Client: The target is bacterial small ribosomal subunit protein bS20: MAHHKSAKKRIRQTERRTEVNRARVSRIRTYVKKVELAIAGGDSAAAQAALQEAQPELMKGAQAGILHKNTASRKVSRLVARVKEMKSLA

The starting antibody Fv, numbered sequentially along each chain, is: VH: EVQLVQSGAEVKKPGESLRISCKGSGYTVTSSIVSWVRQMPGKGLEWMGRINLNSGKSNYSPSFQGHVTLSADKSISTAYLQWSSLKASDTAIYYCARRGVSYEGPFESWGQGTLVTVSS VL: DIQMTQSPSSLSASVGDRVTITCRASQSIRDFVNWYQQKPGKAPKLLIYAADILQSGVPSRFSGRLSGTDFTLTISSLQPEDFATYYCQQDYSSLYTFGQGTKVEIK

Folding the sequences together gives this model.
Amino acid sequence: MAHHKSAKKRIRQTERRTEVNRARVSRIRTYVKKVELAIAGGDSAAAQAALQEAQPELMKGAQAGILHKNTASRKVSRLVARVKEMKSLA
Amino acid sequence: EVQLVQSGAEVKKPGESLRISCKGSGYTVTSSIVSWVRQMPGKGLEWMGRINLNSGKSNYSPSFQGHVTLSADKSISTAYLQWSSLKASDTAIYYCARRGVSYEGPFESWGQGTLVTVSS
Amino acid sequence: DIQMTQSPSSLSASVGDRVTITCRASQSIRDFVNWYQQKPGKAPKLLIYAADILQSGVPSRFSGRLSGTDFTLTISSLQPEDFATYYCQQDYSSLYTFGQGTKVEIK
Repeated sequence: MAHHKSAKKRIRQTERRTEVNRARVSRIRTYVKKVELAIAGGDSAAAQAALQEAQPELMKGAQAGILHKNTASRKVSRLVARVKEMKSLA
Repeated sequence: EVQLVQSGAEVKKPGESLRISCKGSGYTVTSSIVSWVRQMPGKGLEWMGRINLNSGKSNYSPSFQGHVTLSADKSISTAYLQWSSLKASDTAIYYCARRGVSYEGPFESWGQGTLVTVSS
Repeated sequence: DIQMTQSPSSLSASVGDRVTITCRASQSIRDFVNWYQQKPGKAPKLLIYAADILQSGVPSRFSGRLSGTDFTLTISSLQPEDFATYYCQQDYSSLYTFGQGTKVEIK
């Protein structure tokens, strides 16, 4: 059986991890939305810049295990393709 | 909801010029990139090309390069498809299409189509 | 260009039937396949994008799958309003291409 101190330590660690993960998910959504809005506006330079900012955040979320790998990978791959399409029409 | 409204049906003779339009209006922002799709009578869909309304820059399918011209007037959210010299084989319905708000599918929004009839 | 070879060109089915339409890409295109429905005299309507994601407002009887370069659209239980022509389309390359279409007719 876990000691009382061990259980308290696990509870605090779980609460801290939950707060960090929620903040990371929120940041990722913000970065992805920024890419999507730049694509909508037809501004290729803004879309490329937003994608460059979003990719590290998506990589961090995937490495931390807070994003489902297939969802994050597909979203990034499709955003890259859309930004590439805009670049050819800049 | 976004609406793409196309200019009306056209009846033309071979050798004549034509410009048809696709105007975006609505309550939700869509992609600034407008594609054109041809459908010949009884046939399938053919992607013709696209234009960025903001830059005016276009890409063409190889089958249509040099045969049509895409242009835009971003001040009125309008894309144009143009022929300098129509042929009977240009008889078709022409659709414009754009990505939706989510930007996850290529053609979420479609115009109603413009029937172009070219006959001697 | 990436060719999309769609089969069959037409099929006859009864209400309630399971219908499967196949599209084969001439090269690897990952999940960059979309499916459209077109009724006579109407513009095409997006059903499925990214090979298997259902567009909002589309009934759940429609589904998509991919295996290598083979892509399928399935209607699990055909309804009267599903009689139409269906097209696949790739957006992997900047030069989009459509399949030839599959006309689904009532038997």

Consultant: All structures and binding effects here are predicted; none are measured.

Client: Does VH S58Y + VL F32K make the binder stick better?

Consultant: No, predicted binding is far worse. VL F32 rests against target R78 and A81, while VH S58 only grazes target L89. Lysine beside that arginine may be repelled, but the mutant cannot be placed reliably, and neither mutation is isolated.

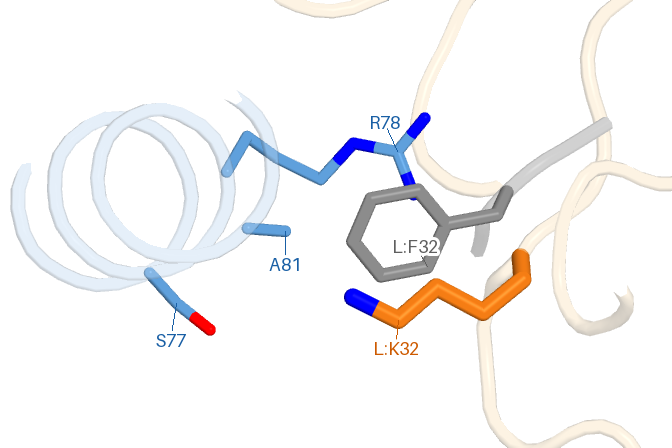
VL F32K near target S77, R78 and A81, with the old side chain gray, the new orange and target residues blue. Dashes in these pictures mark polar contacts in a single prediction; the description keeps to bonds found in a majority of the models.

Client: What would you expect from VH S58M + VH Y103D?

Consultant: Expect much weaker binding. VH Y103 lies against target E36, so aspartate could bring two negative charges together. With no dependable model and two mutations, that remains a guess.

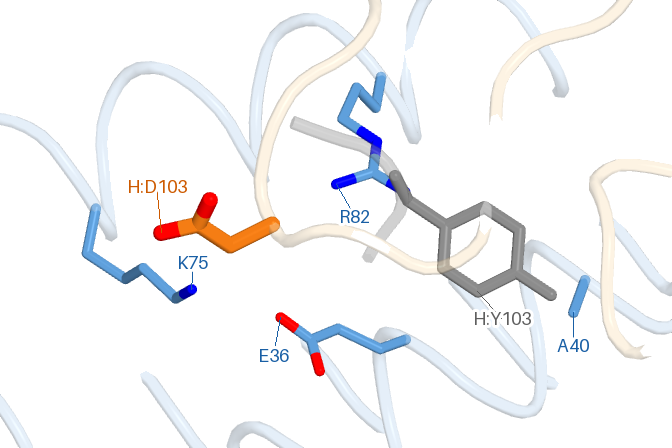
VH Y103D, laid onto the parent's pose, with target E36, A40, K75 and R82.

Client: Pick the word for VH I33L: stronger or weaker?

Consultant: Weaker, by prediction. Both side chains at this CDR-H1 position touch target L89, but VH N59 loses its hydrogen bond to target S88. Leucine's different branching may shift the local fit.

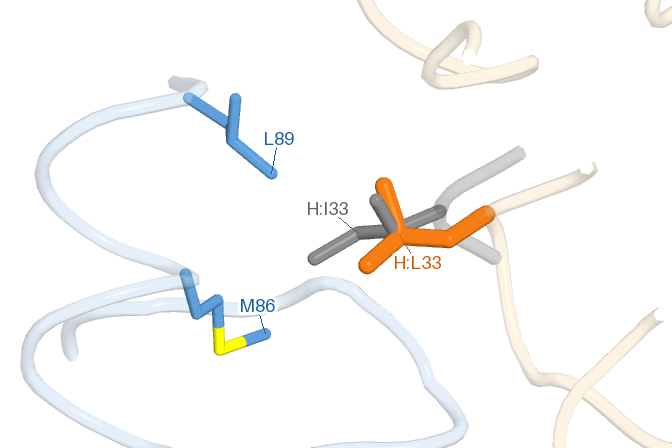
VH I33L with target M86 and L89.

Client: What happens when the binder carries VH Y103M?

Consultant: Predicted binding improves. In CDR-H3, methionine keeps tyrosine's contact with target E36, reaches I39 and A40, and hydrogen-bonds through its backbone to target R82. VH S32 also gains contact with target G41. A flexible, nonpolar chain seems to settle more easily here. This becomes the parent sequence.

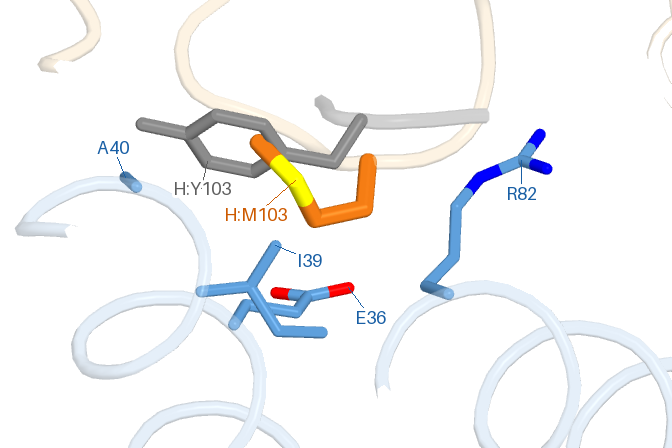
VH Y103M with target E36, I39, A40 and R82.

Client: How does VH E104D fare against that parent?

Consultant: About equally, in the predictions. The shorter acid keeps the salt bridge to target K75, and its new backbone hydrogen bonds to target R78 and R82 bring no clear benefit. The parent sequence stays.

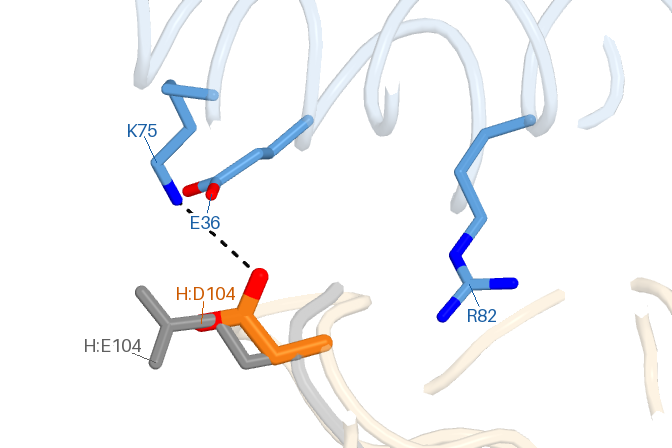
VH E104D with target E36, K75 and R82.

Client: Does VL D91W improve binding?

Consultant: No, predicted binding worsens. CDR-L3 trades a salt bridge with target R82 for packing against R78, while VH S32 and N52 lose contacts along target A40 to G42. This basic patch apparently prefers an acid to a bulky ring.

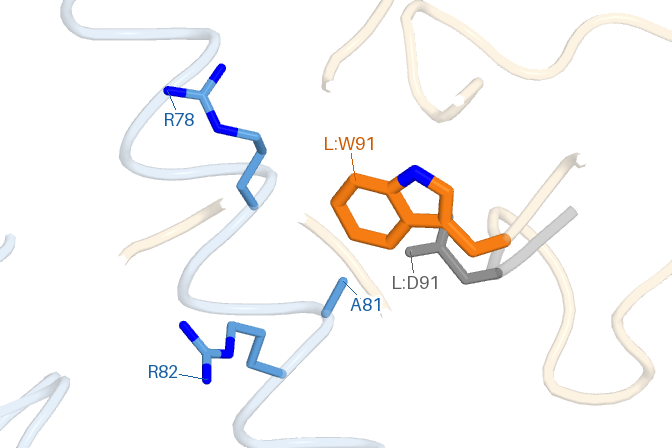
VL D91W with target R78, A81 and R82.

Client: What should I expect from VL D31Y + VL S94T?

Consultant: Expect weaker binding. VL D31 forms salt bridges with target R74 and R78; tyrosine only touches R74 and hydrogen-bonds to its backbone. VL S94 skims target E85, whereas threonine meets target K84 and S88. Lost charge pairing plausibly outweighs the added packing, though either mutation could contribute.

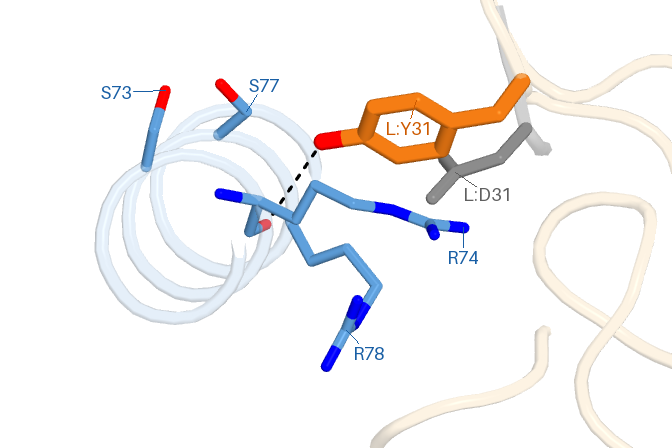
VL D31Y with target S73, R74, S77 and R78.

Client: Is the VH R50F mutant stronger or weaker?

Consultant: Far weaker, as modelled. This CDR-H2 arginine lies against target E85 and L89, forming a salt bridge with E85. Phenylalanine keeps only the L89 contact, and VH S32 and I33 lose contacts too. The rigid ring may disturb the fit well beyond one charge pair.

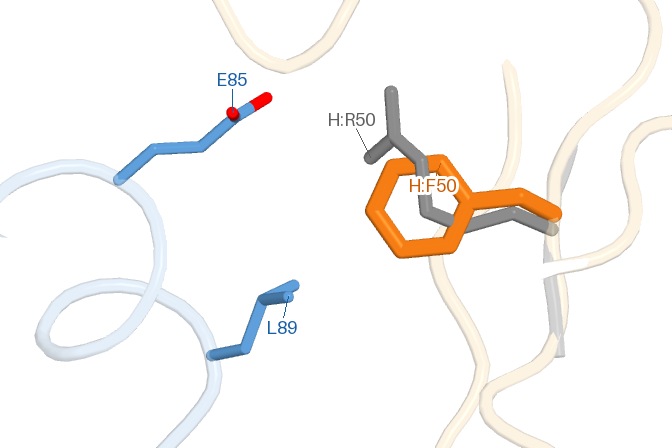
VH R50F, with the parent laid onto the mutant's pose, beside target E85 and L89.

Client: What happens with VH K57S?

Consultant: Predicted binding deteriorates sharply. Lysine lies along target L89, while serine instead hydrogen-bonds to the backbone of L89 and A90. VH S32 and N52 also lose contacts along target A40 to G42. Lysine's long hydrocarbon stem probably offers more than those new bonds do.

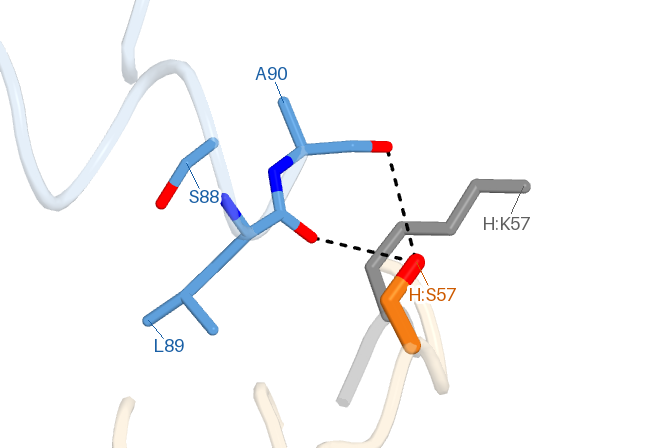
VH K57S with target S88, L89 and A90.

Client: How does VH P106G + VL R30S fare?

Consultant: About equally by prediction, so it is not kept. Serine gives up VL R30's hydrogen bond to target S77, and VH position 106 has no lasting target contact either way. VH R50 and R99 lose their salt bridges to target E85, suggesting these are dispensable or compensated.

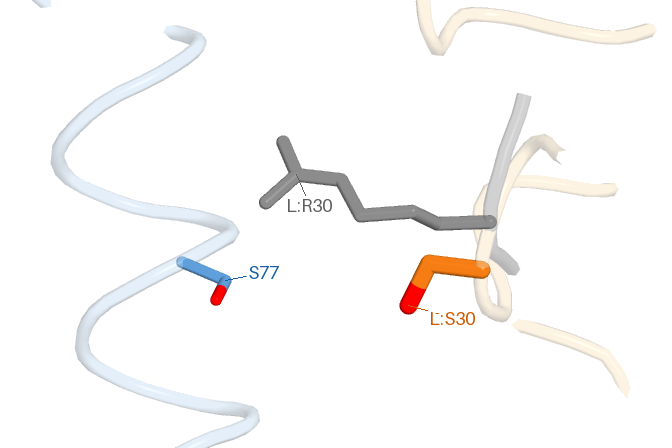
VL R30S with target S77.

Client: Does VL R30F + VL D31S make it stick better?

Consultant: No, computed binding is worse. In CDR-L1, phenylalanine loses the hydrogen bond to target S77, and serine replaces the salt bridges to target R74 and R78 with a hydrogen bond to R74. Since the previous mutant tolerates losing VL R30, the missing acid is the likelier cause.

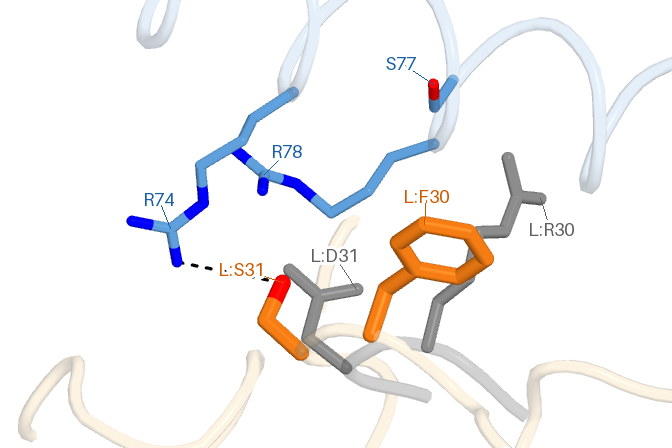
VL R30F + VL D31S with target R74, S77 and R78.

Client: What would you expect from VH M103Y + VH P106G?

Consultant: Expect stronger binding, making this the parent sequence. Where methionine touches target E36, I39 and A40, the restored tyrosine nestles among target V32, E36, K75, R78 and L79. The salt bridges to target E85 disappear again.

Only VH P106G separates this mutant from the start, where tyrosine reaches just target E36. Glycine makes no steady contact itself, so it probably lets CDR-H3 seat the ring better, a benefit not seen alongside methionine and VL R30S.

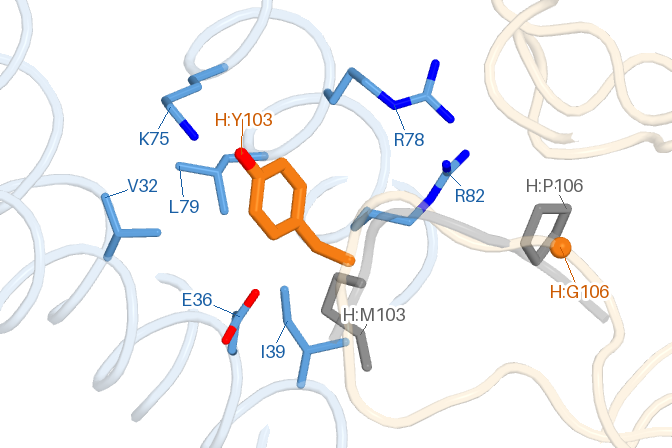
VH M103Y + VH P106G with target V32, E36, I39, K75, R78, L79 and R82.

Client: Stronger or weaker with VH S102G?

Consultant: Weaker, the predictions say. Either residue only brushes target E36, but neighbouring VH Y103 loses its packing against target R78, even as VH R99 regains its salt bridge to target E85. Another glycine may leave the loop too loose.

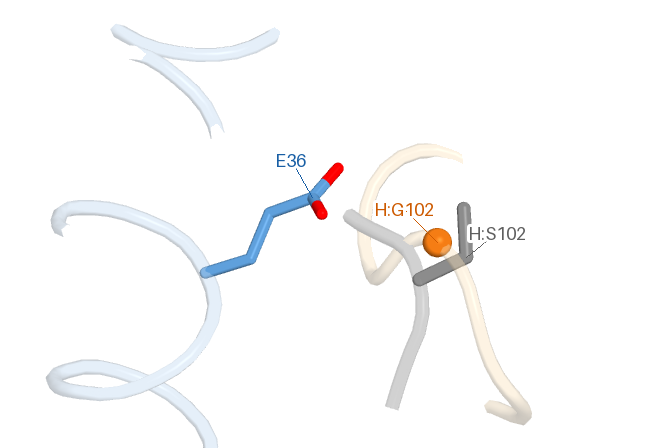
VH S102G with target E36.

Client: What happens with VH Y103F + VH E104L?

Consultant: Modelled binding deteriorates. Phenylalanine keeps target V32, E36 and L79 and gains I39, but leaves K75 and R78. Leucine touches those two basic residues without glutamate's salt bridge to target K75. This edge of the site seems to favor polar groups, though I cannot separate the hydroxyl's role from the acid's.

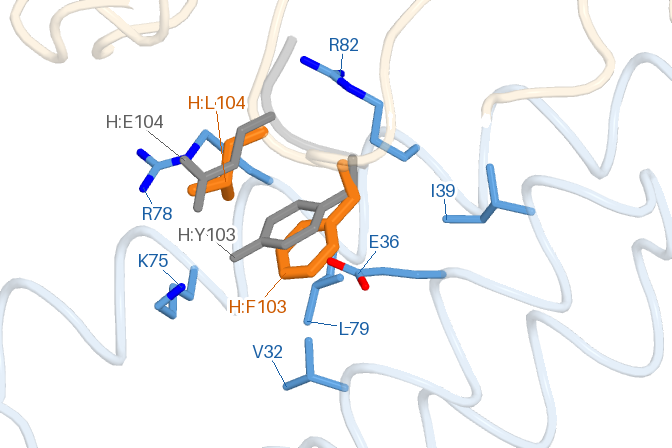
VH Y103F + VH E104L with target V32, E36, I39, K75, R78, L79 and R82.

Client: How does VH I33L + VH S58G fare?

Consultant: It fares better in the predictions and becomes the parent sequence. Leucine retains the contact with target L89, and glycine, like serine, scarcely reaches the target. VH Y103 gains a backbone hydrogen bond to target E36 and loses packing against K75. These contacts explain little. VH I33L alone hurts the starting design, so glycine may help accommodate it, but the background also differs.

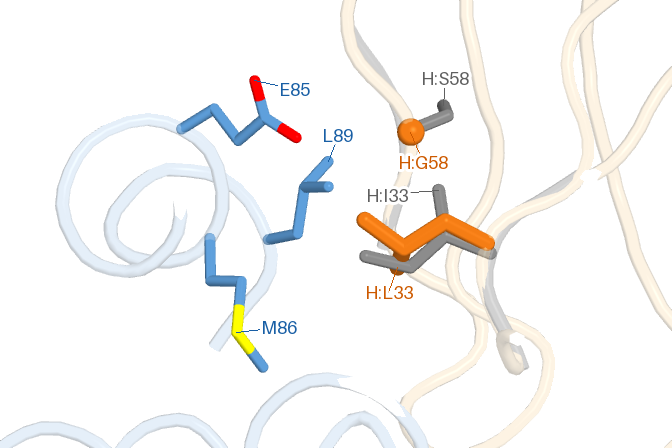
VH I33L + VH S58G with target E85, M86 and L89.

Client: Does VH E104D improve this parent?

Consultant: No, predicted binding is worse. Both acids rest against target R78, but VH Y103 loses its backbone hydrogen bond to target E36, VH N52 its packing against target L89, and VL R30 its packing against target S77. Shortening the acid, neutral earlier, may matter more with the loop seated this way.

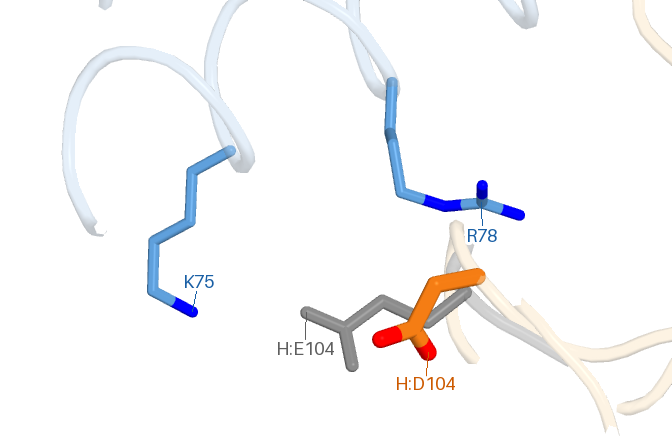
VH E104D with target K75 and R78.

Client: Which design is best overall?

Consultant: The one carrying VH I33L + VH S58G + VH P106G, predicted to bind far better than the start, with a confidently modelled interface: VH: EVQLVQSGAEVKKPGESLRISCKGSGYTVTSSLVSWVRQMPGKGLEWMGRINLNSGKGNYSPSFQGHVTLSADKSISTAYLQWSSLKASDTAIYYCARRGVSYEGGFESWGQGTLVTVSS VL: DIQMTQSPSSLSASVGDRVTITCRASQSIRDFVNWYQQKPGKAPKLLIYAADILQSGVPSRFSGRLSGTDFTLTISSLQPEDFATYYCQQDYSSLYTFGQGTKVEIK

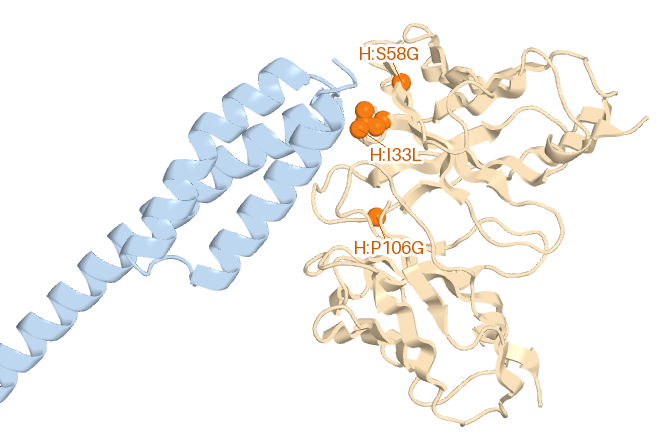
The final complex, with the target pale blue, the binder pale orange and side chains differing from the start as orange spheres.

Client: What does this target want from a binder?

Consultant: The predictions favor acids facing its basic helix: VL D31 pairs with target R74 and R78, and VL D91 with target R78 and R82. Beside them, the ring of VL F32 covers target R78 and A81.

In CDR-H3, they favor VH Y103 lodged between the helices at target V32, E36, R78 and L79, with a hydrogen bond to target K75. It is best accompanied by VH G106, S102 and the longer acid, E104.

Target L89 is best surrounded by VH L33, R50 and K57, whose long side chains supply packing, with VH G58 nearby. Small polar residues add hydrogen bonds: VH S32, N52 and N54 to the target backbone from A40 to G42, and VH N59 to target S88.

The predictions argue against removing the VL acids, putting a ring at VH 50 or shortening VH K57. Less certainly, avoid placing like charges opposite target R78 or E36. Salt bridges to target E85 appear optional, and extra contacts alone do not promise a better design.